Scientist: A phenylalanine sits on a strand of our target, a DUF4926 domain-containing protein from an unclassified Chamaesiphon, and the starting nanobody gathers around its ring.

The target is: MKNPELFDVIELLIDLPAHSLCAGDRGAICEEYGNSQYEVEFTNSDGESIALVALSIDSFVIVWRSASKTWVPIAEKIQAILSALPEDNLSKVFEFARSVHNERISA

The starting nanobody is: QVQLVESGGGLVQAGGSLRLSCAASGFTLYILLVWWYRQAPGKEREWVAAIALLTGKTWYADSVKGRFTISRDNAKNTVYLQMNSLKPEDTAVYYCNVLAFRGYSDMEDYWGQGTQVTVSA

Co-folded model of the target and the binder:
Amino acid sequence: MKNPELFDVIELLIDLPAHSLCAGDRGAICEEYGNSQYEVEFTNSDGESIALVALSIDSFVIVWRSASKTWVPIAEKIQAILSALPEDNLSKVFEFARSVHNERISA
Amino acid sequence: QVQLVESGGGLVQAGGSLRLSCAASGFTLYILLVWWYRQAPGKEREWVAAIALLTGKTWYADSVKGRFTISRDNAKNTVYLQMNSLKPEDTAVYYCNVLAFRGYSDMEDYWGQGTQVTVSA
């Protein structure tokens, strides 16, 4: 995964109950601290609340690149997540992917 | 429908000032970041300034620091670029670029059509 950069949009991979944030919530990087730590600005769906959260690179995936103004393709996001997973978790992902590929699920 | 409307461009003499506006419309949008970019004929589009609308934090390209100020009016859903001490080199079409929530899980960027700024010697 390319390093996150200022203004990149990230998506959380973990819940952050102390901030009322969930996995899948998105925010923009506003500071780079070093040691793979980033400050991310989040807003709620109303746009009225903010959370400024220091996050490690392990907590999120990049979904939009500010420098190029491009969305990261879904396959690239999946690859980034998989690269950090242990074998047991990869097996679970494989089982799910196989079931999706098998058209019996969509029948 | 999301629309971005830049305004405030025009012809001005070197040393003068202009104030650009970027007004967003779209009731389902929550704007996170706004950038100003500019593009002179035959040149690549270049970044000028940015503001985070939640915190009000601002960033500037070196070429405009001390001369340009980006600001916000969240009540009007509008961002401004105050351009002072204008130089002929500032002549360009100026675009606003916005990153916003389109819905719960959707974020998208949007571009305005641009406004011409011409600085005469």

Colleague: That is the target's F7, numbering each chain sequentially rather than by an antibody scheme. The binder's L33, W35, A50 and W59 all touch it. Structures and outcomes here are computed, not measured, and each binding change reflects how a structure predictor rates that variant's interface.

Scientist: What about T55S with K57R, in CDR2? T55 touches and hydrogen-bonds to the target's E41, and K57 forms a salt bridge with its E31.

Colleague: This mutant ranks higher and becomes the working design. S55 keeps the hydrogen bond, while R57 bridges to the target's E31 and E39 and touches its C30. Arginine's broad charged tip probably suits the neighboring carboxylates, though the swaps aren't tested separately.

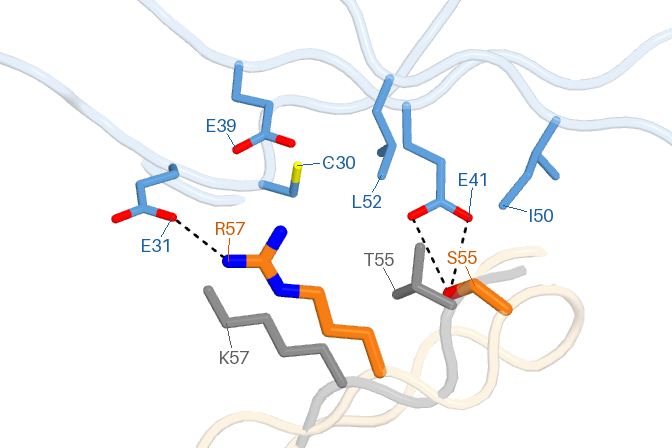
K57R and T55S near the target's E31, E39 and E41, with old side chains gray, new ones orange and target residues blue. Dashes in these pictures mark polar contacts in a single prediction; the description keeps to bonds found in a majority of the models.

Scientist: And Y30S with L99A? In CDR1, Y30 lies against the target's D46 and G47, hydrogen-bonding to the D46 backbone. In CDR3, L99 rests on the target's W64.

Colleague: It ranks far lower. S30 keeps the hydrogen bond without the ring's packing, A99 makes no lasting contact, and the binder's D109 also leaves W64. Both swaps shrink side chains, plausibly leaving gaps.

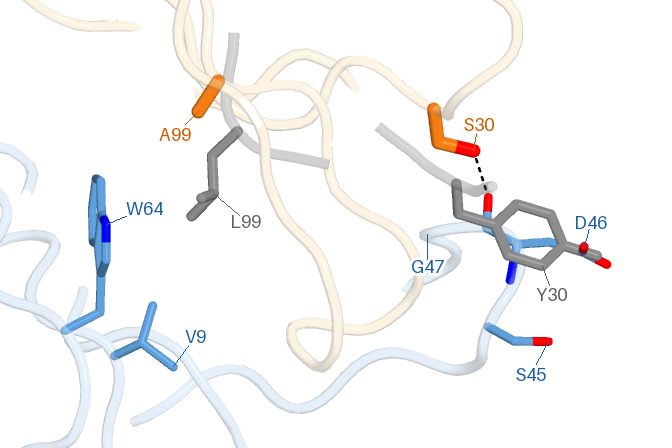
Y30S and L99A with the target's D46, G47 and W64.

Scientist: Suppose Y30K changes that loop contact, while W35F replaces the CDR1 tryptophan touching the target's F7 and W64?

Colleague: The pair is expected to reduce affinity. K30 touches only the target's G47, with no salt bridge to D46, and F35 retains F7 but loses W64. A single ring may be too small to span both aromatics.

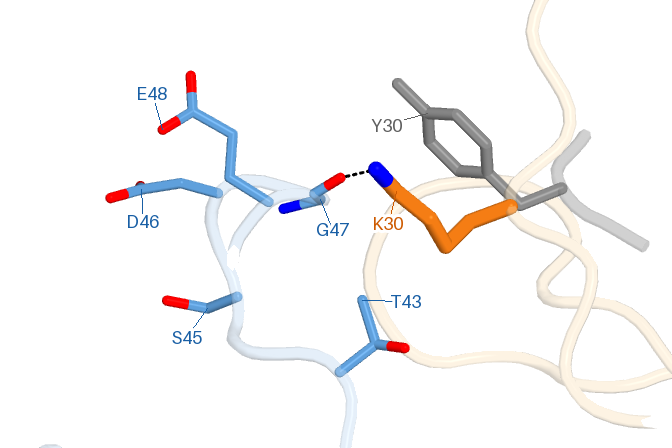
Y30K beside the target's loop at S45, D46 and G47.

Scientist: What if Y30W and L99D change the residues against the target's G47 and W64?

Colleague: That ranks far lower, and the model cannot place the binder reliably, so there are no contacts to read. A charge against a tryptophan face could be costly, but that is conjecture.

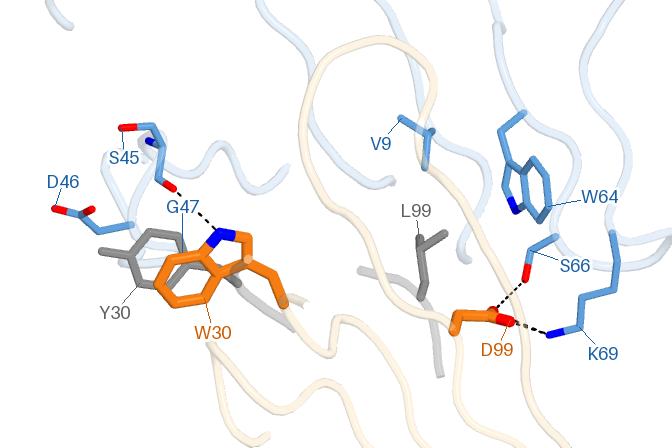
Y30W and L99D with the target's D46, G47 and W64.

Scientist: Take W35I, R57K, W59I and S105E. W35 spans the target's F7 and W64, and R57 pairs with its E31 and E39. In CDR2, W59 touches the target's F7 and C30 and hydrogen-bonds to the C30 backbone. In CDR3, S105 grazes the target's R26.

Colleague: A large drop in affinity is expected. I35 loses W64, K57 loses E39, and I59 loses the hydrogen bond, having no ring NH to donate. E105 forms no salt bridge with R26. The losses may well add up.

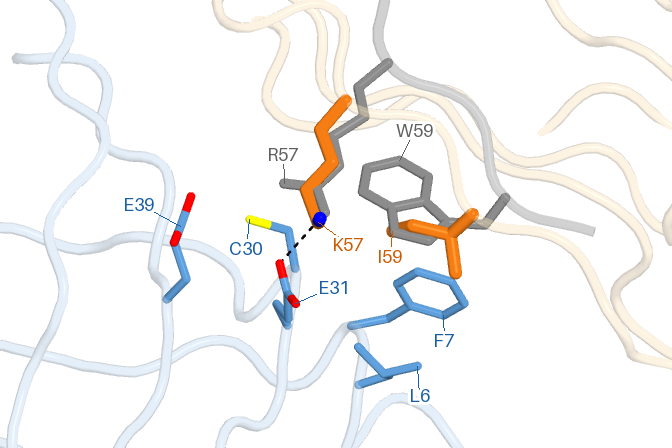
R57K and W59I near the target's F7, C30, E31 and E39.

Scientist: How about S55N, Y104F, S105T and E108Y? S55 hydrogen-bonds to the target's E41. In CDR3, Y104 and S105 brush the target's R26, and E108 brushes its W71.

Colleague: This mutant ranks far lower. Its docking is too uncertain for contacts to explain why.

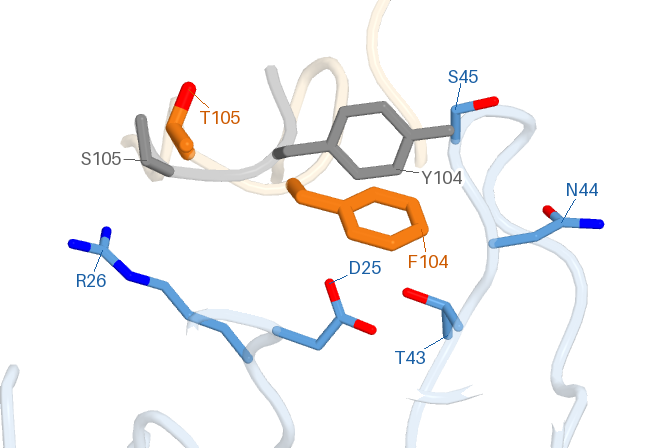
Y104F and S105T near the target's D25, R26 and S45.

Scientist: And L99F with S105F, putting rings where the binder rests on the target's W64 and skims its R26?

Colleague: Affinity is expected to fall sharply. No dependable complex emerges, so crowding by either ring is only a possibility.

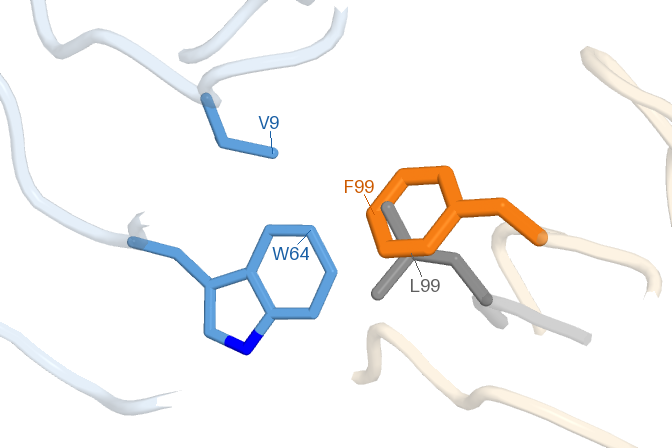
L99F beside the target's V9 and W64.

Scientist: What do L29S and Y104S do? In CDR1, L29 has no consistent target contact, and Y104 only grazes the target's R26.

Colleague: They are expected to enhance affinity, and both join the working design. S29 still makes no steady contact, but S104 touches the target's D25 and forms a backbone-to-backbone hydrogen bond with R26. The binder's S105 settles against R26, and its L32 against the target's E41. Removing the ring may let CDR3 approach more closely, though L29S could contribute indirectly.

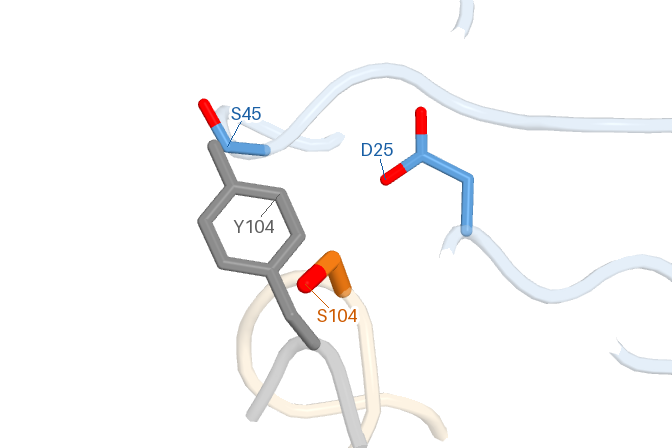
Y104S near the target's D25 and S45.

Scientist: Staying in CDR3, what about F101L with G103R? F101 lies against the target's V9 and R26, and G103 just reaches its S45.

Colleague: The mutant ranks lower. Neither new residue holds a contact, and S104 loses its backbone bond to R26. The loop's shape may depend on the ring, the flexible glycine or both.

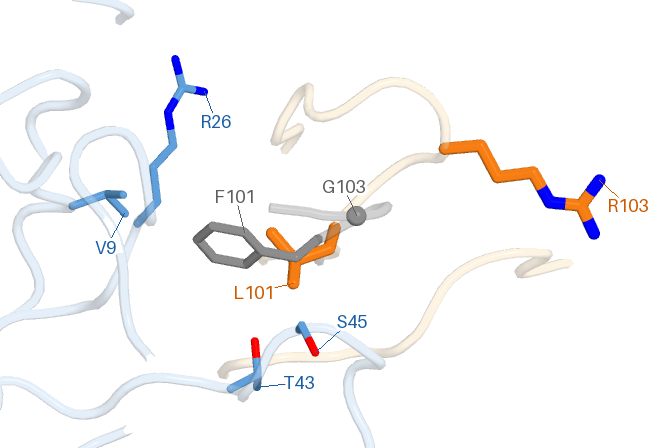
F101L and G103R with the target's V9, R26 and S45.

Scientist: Consider Y30D, L54F, L99F and G103V. Y30 now covers the target's S45 to G47, with hydrogen bonds to the loop's backbone. In CDR2, L54 touches the target's I50. L99 rests on the target's W64, and G103 grazes its S45.

Colleague: Together they rank far lower, without a trustworthy binding arrangement. An aspartate near the target's D46 might be repelled, but no cause can be singled out.

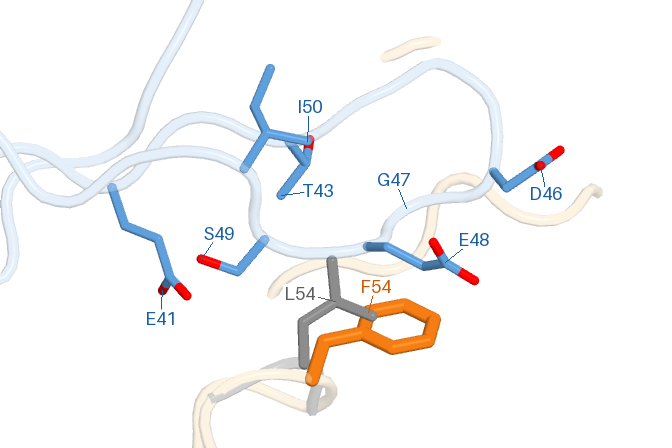
L54F near the target's G47, S49 and I50.

Scientist: And Y30T with L33F? Y30 holds the target's S45 to G47, and L33, in CDR1, touches its F7.

Colleague: Expected affinity drops a long way. F33 keeps F7 and adds the target's A28, but T30 retains only G47, with no hydrogen bonds. Farther off, the binder's F101 and S104 lose their hold on the target's R26. The added contact seemingly cannot offset those losses.

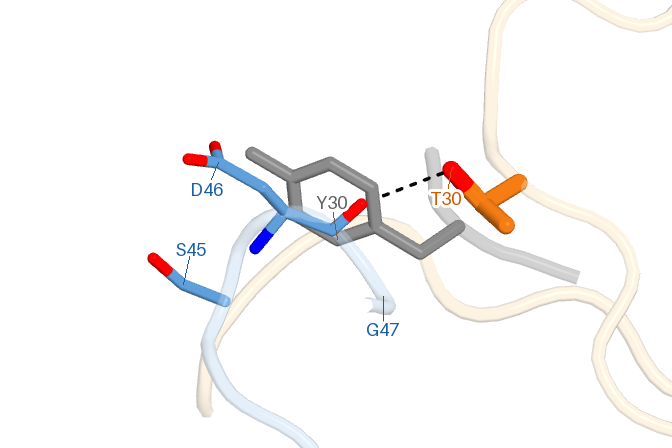
Y30T beside the target's S45, D46 and G47.

Scientist: What about Y30L with L54F, changing the contacts with that same loop and the target's I50?

Colleague: It ranks lower. F54 keeps I50 and gains the target's G47, but L30 only brushes S45, and the same R26 contacts disappear. Leucine's side chain cannot hydrogen-bond, so greasy bulk is probably a poor substitute for tyrosine here.

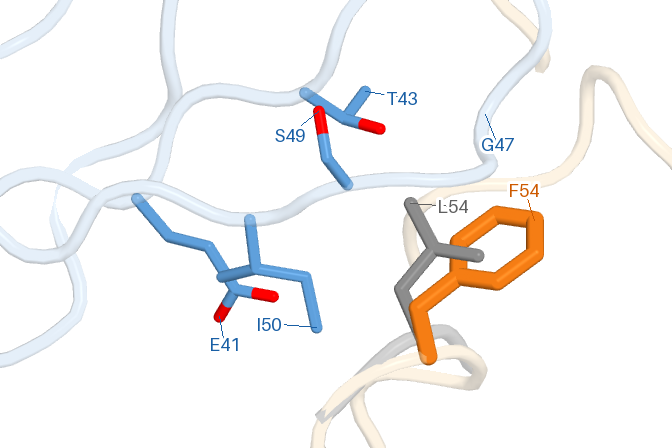
L54F with the target's T43, G47 and I50.

Scientist: Take A52L, L54A, S105G and M107L. In CDR2, A52 grazes the target's E41 and L54 touches its I50. In CDR3, S105 lies against the target's R26 with a backbone hydrogen bond, and M107 touches its V9, W64 and W71.

Colleague: This mutant ranks higher and is the new working design. The binder's L52 rests against E41, and A54 against the target's S49. G105 keeps the R26 bond, although F101 and S104 lose their contacts there. L107 keeps methionine's partners and adds a backbone hydrogen bond to W71. Moving bulk from position 54 to 52 may improve the fit, and leucine seems to suit the hydrophobic patch, but the credit is shared.

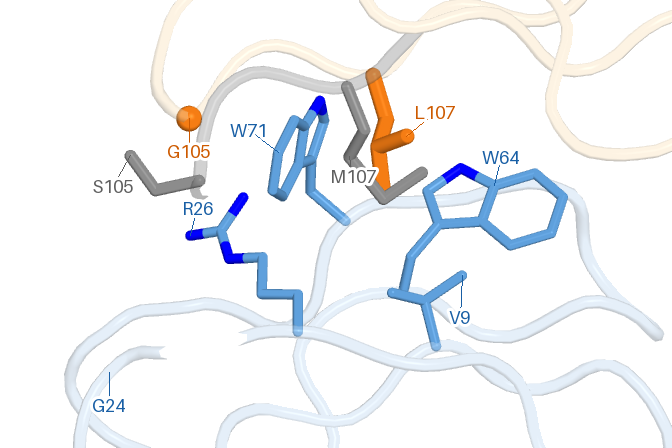
M107L and S105G near the target's V9, R26, W64 and W71.

Scientist: What happens with W35V and A50I? Both old residues touch the target's F7, A50 from CDR2, and W35 also reaches its W64.

Colleague: Much reduced affinity is expected, and the binder's placement is uncertain. Valine probably cannot span the two aromatics, and isoleucine might crowd F7.

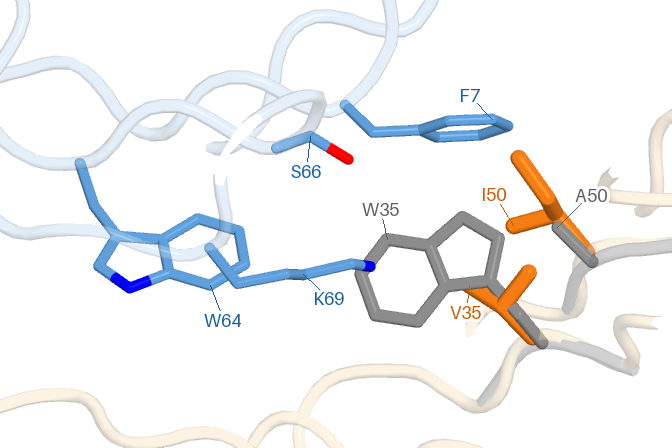
W35V and A50I, laid onto the earlier design's pose, near the target's F7 and W64.

Scientist: And A54S with N97L? A54 touches the target's S49, and N97, in CDR3, hydrogen-bonds to its K69.

Colleague: That pair ranks far lower, even though S54 gains a hydrogen bond to the target's E41. L97 touches K69 without bonding, and the binder's D109 leaves the target's W64. Depriving the charged lysine of a polar partner is the likelier cost.

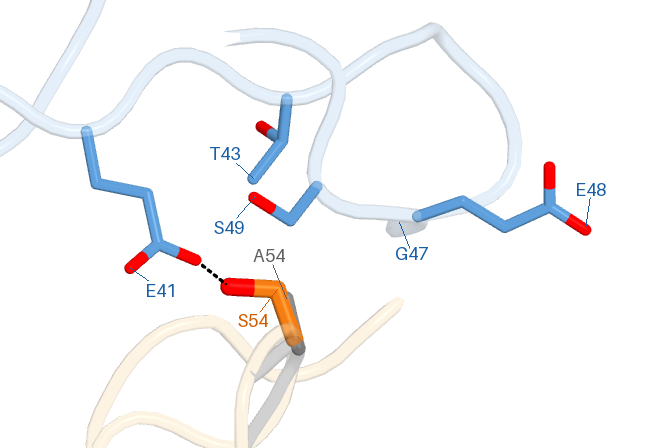
A54S near the target's E41 and S49.

Scientist: How about Y30S, L33I, A54N and N97W? Y30 now hydrogen-bonds to the target's T43 while covering its S45 to G47. The others meet the target's F7, S49 and K69, respectively.

Colleague: The mutant ranks far lower. With no credible docking, contacts offer no explanation, though earlier mutants changing Y30 or N97 also fell.

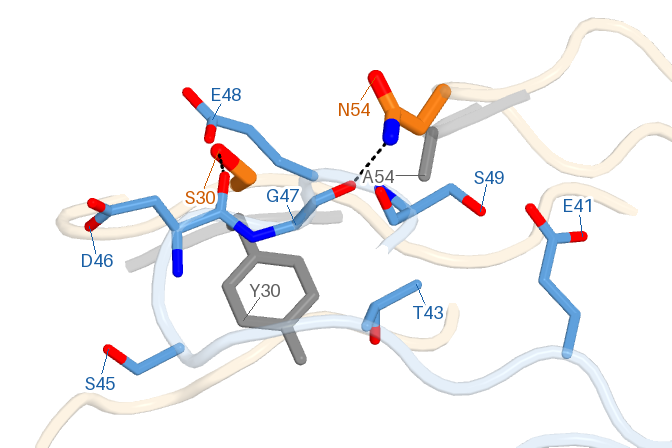
Y30S and A54N near the target's T43, G47 and S49.

Scientist: What about W59A with L107F? W59 touches the target's L6, F7 and C30 and bonds to the C30 backbone. L107 touches the target's V9, W64 and W71 and bonds to the W71 backbone.

Colleague: These swaps are expected to reduce affinity. A59 keeps only F7, and F107 loses W64 while retaining the rest. The binder's L52 shifts from the target's E41 toward F7 and C30, perhaps partly filling the space tryptophan leaves.

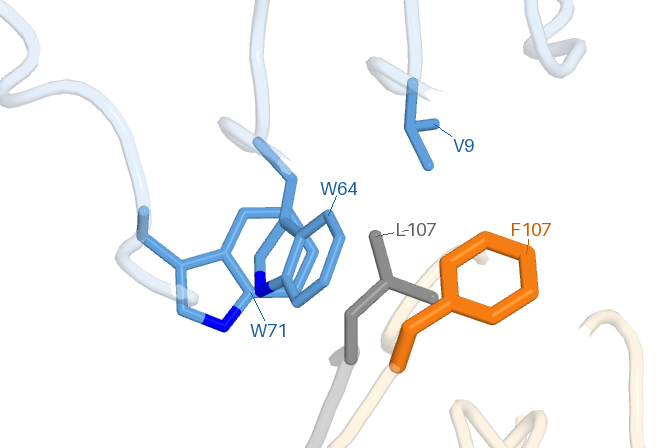
L107F among the target's V9, W64 and W71.

Scientist: Which design comes out best overall?

Colleague: The working design carrying L29S, A52L, L54A, T55S, K57R, Y104S, S105G and M107L. It ranks far higher than the start, with a confidently predicted interface, though real binding is unknown.

Its sequence is: QVQLVESGGGLVQAGGSLRLSCAASGFTSYILLVWWYRQAPGKEREWVAAILLASGRTWYADSVKGRFTISRDNAKNTVYLQMNSLKPEDTAVYYCNVLAFRGSGDLEDYWGQGTQVTVSA

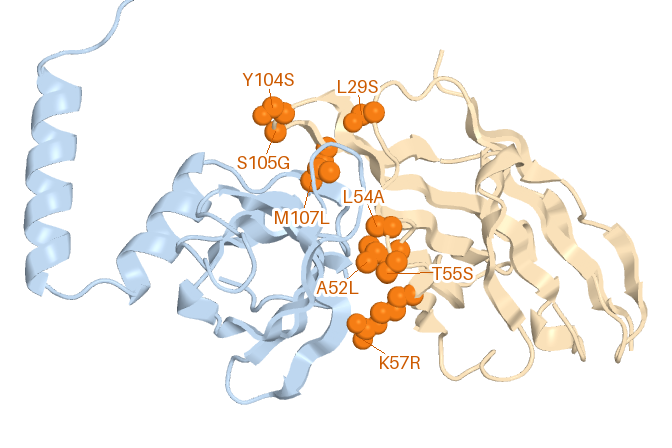
The final complex, with the target pale blue, the binder pale orange and side chains that differ from the start as orange spheres.

Scientist: So what does this target want from a binder?

Colleague: Swaps always come in groups, so individual preferences are inferred. The predictions favor a hydrophobic collar around the target's F7: tryptophans at binder positions 35 and 59, leucine at 33 and alanine at 50. Leucines at 99 and 107 suit the patch around the target's W64.

Around that core, they favor tyrosine at 30 against the target's T43 to G47, arginine at 57 for its E31 and E39, and serine at 55 with leucine at 52 for its E41. The binder's N97 and framework Y37 supply hydrogen bonds to the target's K69. Small residues suit 54, 104 and 105, the last holding the target's R26 through a backbone bond.

They argue against shrinking either tryptophan, replacing Y30 or L99, putting a hydrophobic residue at 97, or adding bulk at 103 or 105.